# Reading the interface between a minibinder and FliT

The starting design was a 79-residue minibinder that laid its first helix along the helices of its target, the flagellar protein FliT.

Target sequence: MQNNTTEVLTDEDARQMTAYLEDLMSRQIQKLQQYDLDAAMRIAEESQSLSEKITQASILSRPGFEEQRDRIQGLYKELCLTIASQRHEVSDKLGQIRTGLRTLGTYAGK

Starting binder: MRRRRARRAARRLERLLEQAVMQFLQLSLDGEEAREAIRELAEPFPDDPEVRRLYIRAARSYYRKNGFSGRRRRRRRRR

Co-folded model of the target and the binder:
């Protein structure tokens, strides 16, 4: 049955992993605020891999990790809200472009 | 073209959001915590059906990927 579960990590290793995830998420939010989607997507791939390892090892449910869990949950909420806000902005722009294209098509001579 | 550029950005943001929501839900300790998390994420966008749809897709992916299927009877619709 060994090798079918994640290895047990020390609390020091677990703290390093959670701190790194917090750093990745903060940087992803920063790149999104700069409208750098290429960088945000690259960071997202790395943070997804790390988040999966943290979840598989049940790190954030360990005794003594309540503050790390709260911080990471807050960062994920902020990340999701940031992405959703930018998606909403793009939807508004698409509506404006479609309206403008329809108007221009109607008044080709201006 | 501004329209093509905007559509590409929308698709990329959509993928990012789905991934972020799924990761957020995977850190939840139970299904009640996950439901509350989705409610909090949707609260600022009450009139944005695109964003709400993305949250629902991410939640479905989360439950499917983790083998959790919400077994009251069977499933949601499967048409």
């Amino acid at each position: 049955m060994q090798n079918n579960t994640t290895e047990v990590l020390t609390d020091e290793d677990a703290r390093q992993m959670t701190a790194y995830l917090e750093d990745l998420m903060s940087r992803q939010i920063q790149k999104l605020q700069q409208y750098d989607l290429d960088a945000a997507m690259r960071i997202a791939e790395e943070s997804q891999s790390l988040s999966e390892k943290i979840t598989q090892a049940s790190i954030l449910s360990r005794p003594g990790f309540e503050e790390q869990r709260d911080r990471i949950q807050g960062l994920y909420k902020e990340l999701c809200l940031t992405i959703a806000s930018q998606r909403h902005e793009v939807s508004d722009k698409l509506g404006q472009i479609r309206t403008g294209l329809r108007t221009l098509g109607t008044y080709a001579g201006k | 073209m501004r329209r093509r550029r905007a559509r590409r950005a929308a698709r990329r943001l959509e993928r990012l959001l789905e991934q972020a929501v799924m990761q957020f839900l995977q850190l939840s300790l139970d299904g009640e915590e996950a439901r509350e998390a989705i409610r909090e994420l949707a609260e600022p966008f009450p009139d944005d059906p695109e964003v709400r749809r993305l949250y629902i897709r991410a939640a479905r992916s989360y439950y499917r990927k983790n083998g959790f299927s919400g077994r009251r009877r069977r499933r949601r619709r499967r048409r």

Every structure here was modelled, and whether binding rose or fell was a computed prediction that no measurement checked.

In the middle of binder helix 1, L13, L16, L17, A20 and V21 covered a largely hydrophobic surface that included target L37, M41, L79, C80, I83 and A84. The start of that helix lay against target L94 and I97, while its far end surrounded target Y76. Helix 2, the following loop and the start of helix 3 formed a second strip of contact, from target K77 to H88.

Each mutant was compared with the template, meaning the best design up to that point. Residues belong to the binder unless marked as the target's.

## Helix 1 and its flanking loops

The first mutant carried Q23R+F45L, and its predicted hold on the target was far looser than the template's. Q23 had rested against target Y76, and F45, in the loop after helix 2, against target A84 and S85. The mutant could not be placed reliably on the target, so there were no new contacts to interpret. A long, charged arginine may have fitted poorly, or leucine may have been a poor replacement for the ring, but the two effects could not be separated.

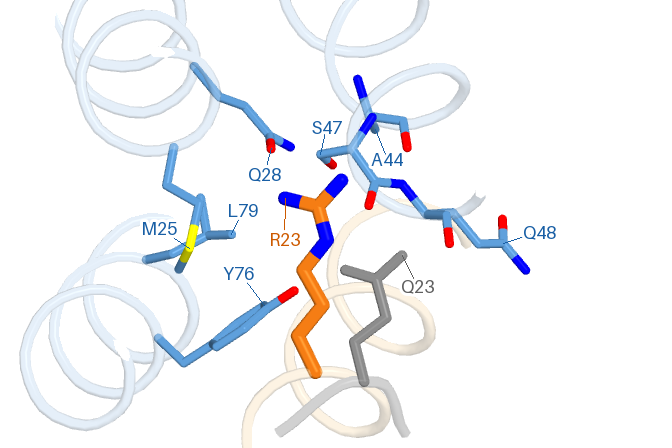
Q23R is laid onto the earlier design's pose near target Q48, Y76 and L79, with the old side chain gray, the new one orange and target residues blue. Dashes in these pictures mark polar contacts in a single prediction; the text counts only contacts that most of the models share.

The binder with L17V was predicted to underperform the template. From the middle of helix 1, leucine had reached target C80, I83 and A84, whereas valine reached only target I83. Valine is shorter and branches close to the backbone, so it probably left this hydrophobic patch underfilled. It is also less comfortable in a helix.

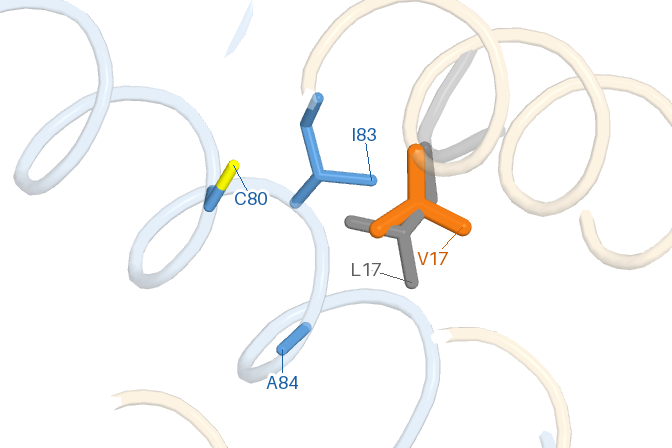
L17V is shown with target C80, I83 and A84.

Modelled binding with A10G+L29I held at about the template's level. A10 in helix 1 had sat against target R87, and glycine only grazed target R87 and V90. In the loop after the helix, isoleucine likewise kept little of leucine's contact with target R69. Both contacts thinned at no evident cost, which suggested that neither bore much load. The template stayed unchanged.

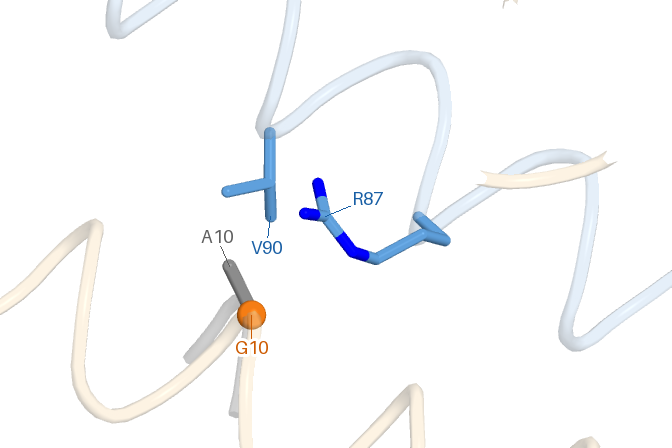
A10G is shown beside target R87 and V90.

With R12K in place, computed binding was about the same as for the template. Lysine did what arginine had done from this spot on helix 1, lying against target L37 and M41 and forming a salt bridge with target D38. A positive charge on a long aliphatic stem seemed to be enough, whichever residue supplied it. R12 was retained.

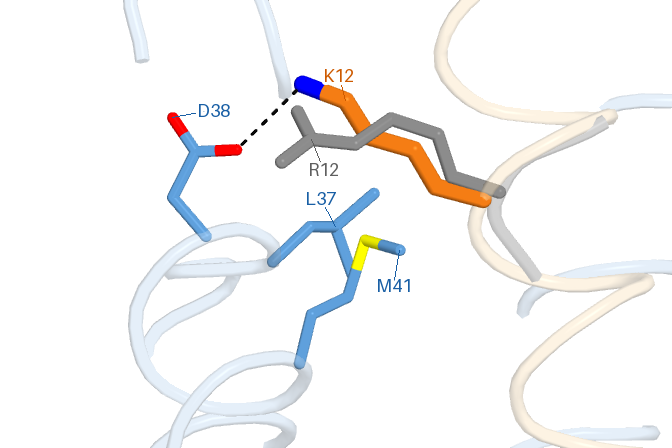
R12K is shown with target L37, D38 and M41.

Taken as a pair, R2E+E14D appeared to favor binding in the prediction. At the start of helix 1, R2 had only brushed target I97, while glutamate settled against target K93 and I97 and made a salt bridge with the lysine. Further along, E14 had hardly met target R87, but the shorter aspartate lay against it and formed a salt bridge too. E50 and V51 in helix 3 also gained packing against target R87.

Better pairing with this basic stretch of the target was the likely explanation, through a reversed charge at one position and a repositioned charge at the other. Neither substitution was tested alone, and both went into the new template.

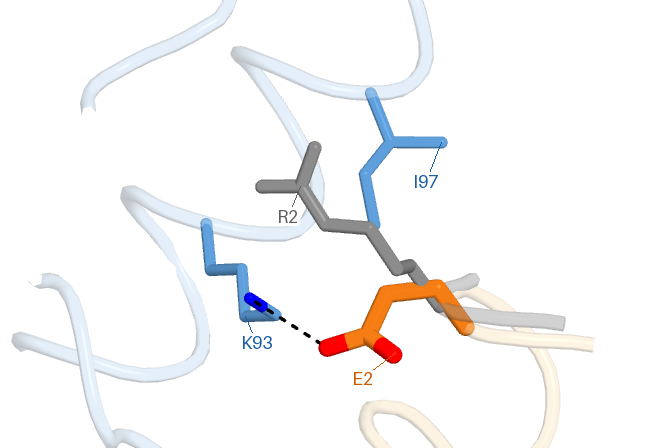
R2E is shown with target K93 and I97.

The next change was A6L, and the predicted hold on the target was neither tighter nor looser. Alanine, early in helix 1, had touched target L94, and leucine extended that to target V90 and K93. However, the salt bridge from E2 to target K93 disappeared, as did a hydrogen bond from Q23 to target S51. The added packing may simply have offset those losses, and A6 stayed.

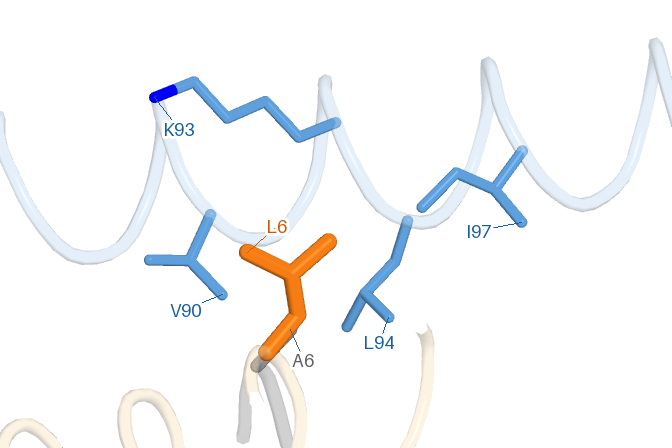
A6L is shown among target V90, K93, L94 and I97.

## The patch around target K77

The binder with L41Y was expected to bind less well than the template. L41 in helix 2 had covered target K77, C80 and L81. Tyrosine still met target K77 and C80 and hydrogen-bonded to the lysine's backbone, but it gave up target L81. Over on helix 1, L17 lost target A84 and V21 lost target C80. The bulkier ring plausibly shifted the binder off its hydrophobic seat, a cost that new hydrogen bonds elsewhere did not seem to repay.

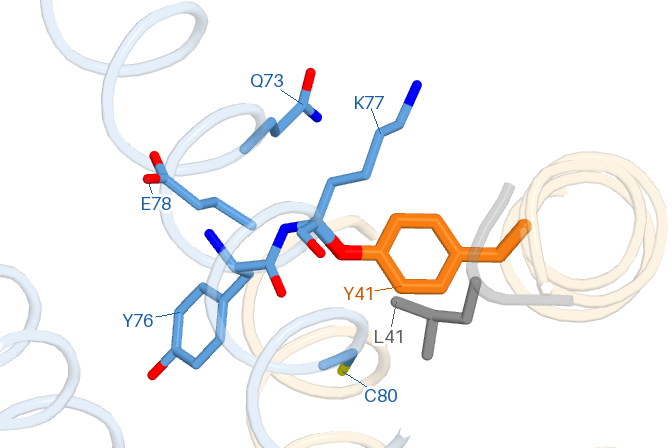
L41Y is shown near target Y76, K77 and C80, with the old binder laid onto the new pose.

Predicted binding with F24L held steady. Near the end of helix 1, phenylalanine had contacted target Q73, Y76, K77 and C80, and leucine kept all but the cysteine. Elsewhere, E33 gained a hydrogen bond to target Q73, while L41 lost its contact with target K77. An aromatic ring did not appear necessary here, but with nothing gained the template kept F24.

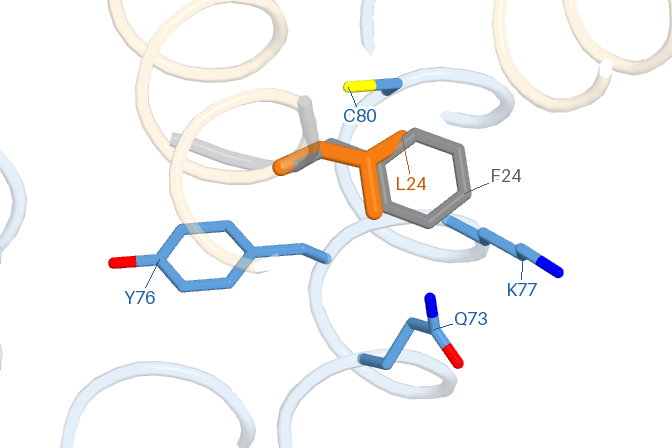
F24L is shown with target Q73, Y76, K77 and C80.

## The loops and the edges of the interface

With F45I+V51A in place, modelled binding was weaker than for the template. In the template, F45 spanned target A84, S85 and H88, whereas isoleucine met only target A84. V51 in helix 3 had leaned on target A84 and R87, and alanine scarcely reached the former. Helix 1 also lost contacts, including that of V21 with target C80. Shrinking two side chains on the same patch probably left it poorly covered, though the share due to each was unknown.

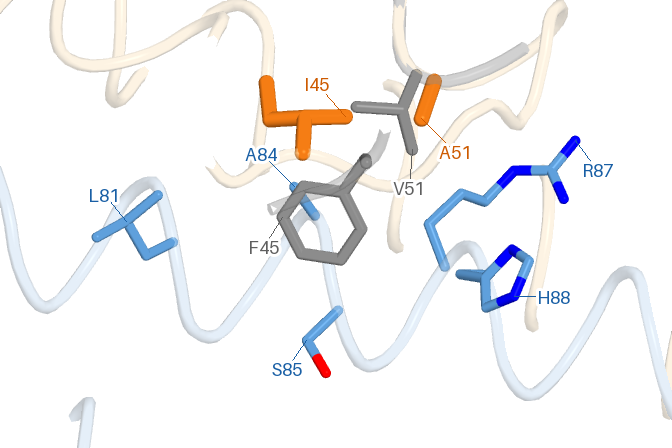
F45I+V51A is shown with target L81, A84, S85, R87 and H88.

Taken together, Q19L+E33Y appeared to disfavor binding in the model. Q19 in helix 1 had hydrogen-bonded to target Q48, which a leucine side chain cannot do, and L19 only skimmed target M41, A44 and Q48. E33 in helix 2 had formed a salt bridge with target R69, while tyrosine found no lasting partner. Some central packing by L17 and V21 went as well. Each substitution gave up a polar interaction for little in return, so either could have been responsible.

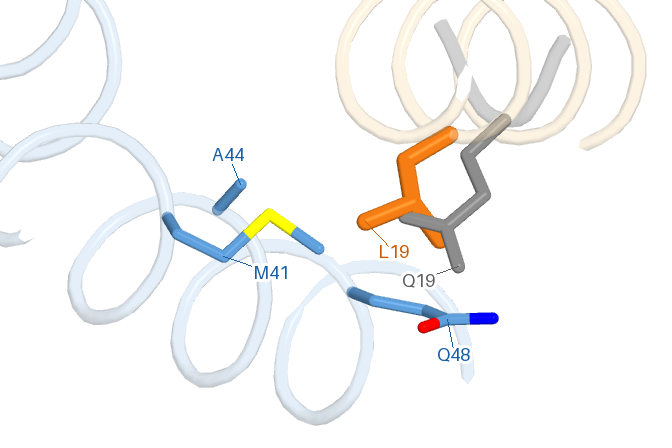
Q19L is shown with target M41, A44 and Q48.

The next mutant carried F45M alone, and its predicted hold on the target was tighter. Where the ring had lain across target A84, S85 and H88, methionine contacted target C80, L81 and A84. Along the same loop, P46 gained packing against target A84 and H88, and D48 gained a hydrogen bond to target S91, although E40 lost its salt bridge with target K77.

The flexible, unbranched side chain probably reached the more hydrophobic part of the patch while letting the loop settle closer. F45M joined R2E+E14D in the template.

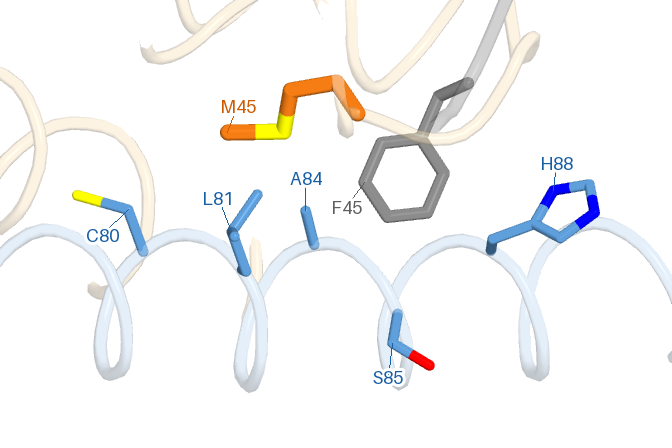
F45M is shown with target C80, L81, A84, S85 and H88.

The binder with S28P was computed to underperform this template. S28, in the loop just after helix 1, had made no stable contact with the target, and proline only grazed target R69. The local contacts therefore did not explain the result. Proline restricts the backbone and removes an amide hydrogen, so it may have disturbed the end of the helix, which would fit V21 losing its contact with target C80.

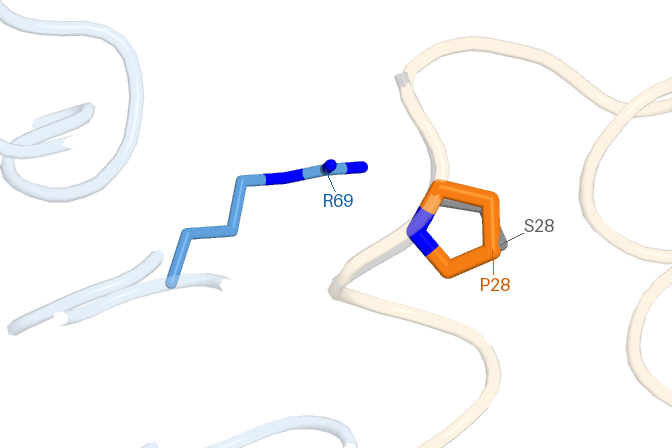
S28P is shown beside target R69.

## The surface around target Q48 and Y76

F24L was tried again, now on the template containing M45, and predicted binding held. Phenylalanine and leucine both lay against target Y76 and K77, and the salt bridge from E40 to target K77 returned. The same result in two backgrounds strengthened the inference that either hydrophobic side chain would serve. F24 again stayed.

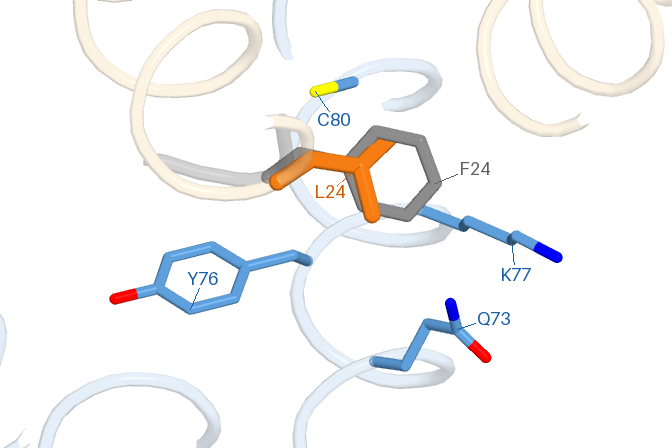
F24L is shown near target Q73, Y76, K77 and C80.

With Q23E+D48S in place, binding was predicted to be weaker than for the template. Glutamate preserved glutamine's packing against target Q48 and Y76 and its hydrogen bond to the tyrosine, and it added contact with target S51. The loop changed more. D48 had rested on target H88 and hydrogen-bonded to target H88 and S91, while the shorter serine was left in faint contact with the histidine. The contacts thus made D48S the likelier cause.

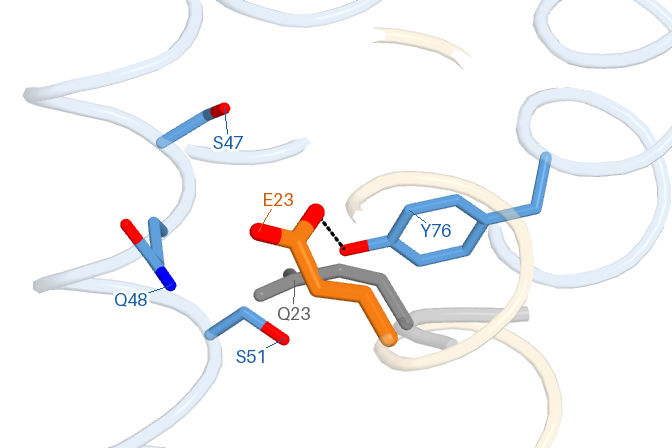
Q23E is shown with target S47, Q48, S51 and Y76.

As a pair, Q23E+F24L appeared binding-neutral in the prediction and was not adopted. E23 reproduced the contacts with target Q48 and Y76, hydrogen bond included, and L24 kept those with target Y76 and K77. Glutamate is close to glutamine in shape and can also accept a hydrogen bond, which probably explained the tolerance. This added to the suspicion that D48S had weakened the previous mutant, although it was never tested alone.

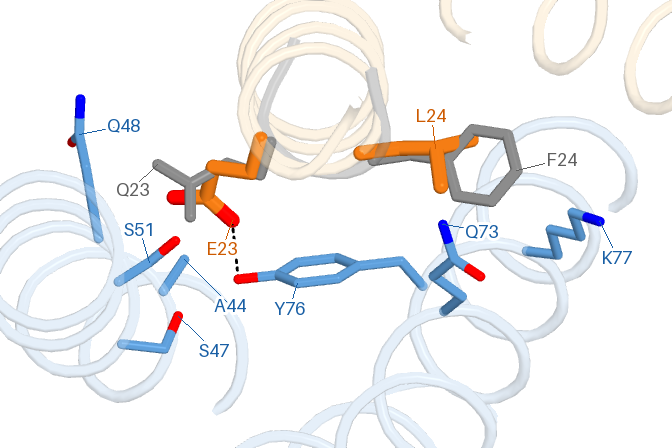
Q23E+F24L is shown with target residues including Q48, Q73, Y76 and K77.

Another mutant combined A10G+Q19M, and its computed hold on the target was neither tighter nor looser. Glycine again made only glancing contact with target R87 and V90. Q19 had touched target Q48 and hydrogen-bonded to the backbone of target A44, whereas methionine lay against both without that bond. Its reach may have let packing replace the polar contact, which leucine had not managed earlier. V21 lost target C80 here too, so that loss, common among the weaker mutants, did not always signal a drop. The template was kept.

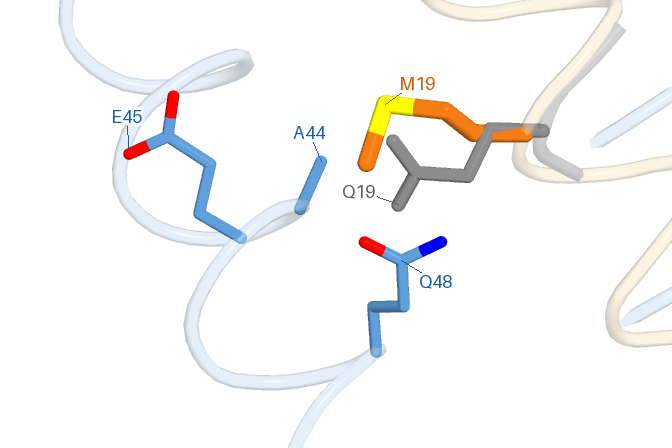
Q19M is shown with target A44, E45 and Q48.

## The interface as a whole

The best design overall carried R2E+E14D+F45M. It was predicted to bind far better than the starting design, and its interface was modelled with confidence.

Final binder: MERRRARRAARRLDRLLEQAVMQFLQLSLDGEEAREAIRELAEPMPDDPEVRRLYIRAARSYYRKNGFSGRRRRRRRRR

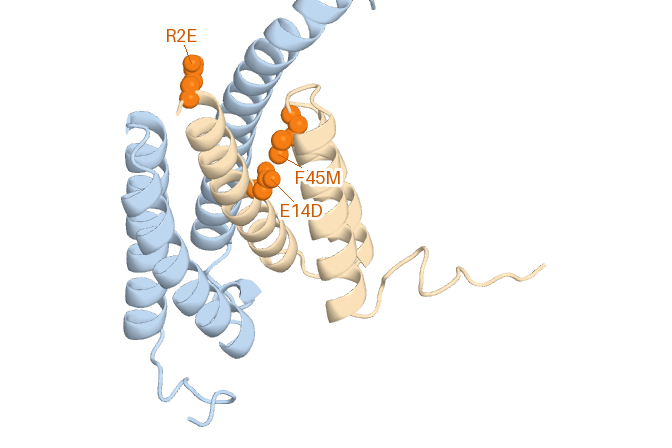
The whole final complex is shown with the target pale blue, the binder pale orange and the side chains of R2E+E14D+F45M as orange spheres.

For this target, the predictions favored a hydrophobic center on helix 1, with L13, L16, L17, A20 and V21 covering the surface around target C80 and I83. Leucine at position 41 and flexible methionine at 45 completed that patch from the side. Position 24 accepted either phenylalanine or leucine, and extra bulk at 6 brought no net gain.

Around the center, they favored matched polar partners. Acidic residues at 2 and 14, introduced together, faced target K93 and R87, and either arginine or lysine at 12 faced target D38. Glutamine or glutamate at 23 suited target Y76, and aspartate at 48 appeared worth keeping for target H88 and S91.

The predictions argued against shortening L17 to valine, enlarging L41 to tyrosine or putting proline at 28. With less certainty about the individual substitutions, they also argued against Q23R combined with F45L, shrinking positions 45 and 51 together, and giving up the polar contacts at 19 and 33 for side chains that found little to pack against.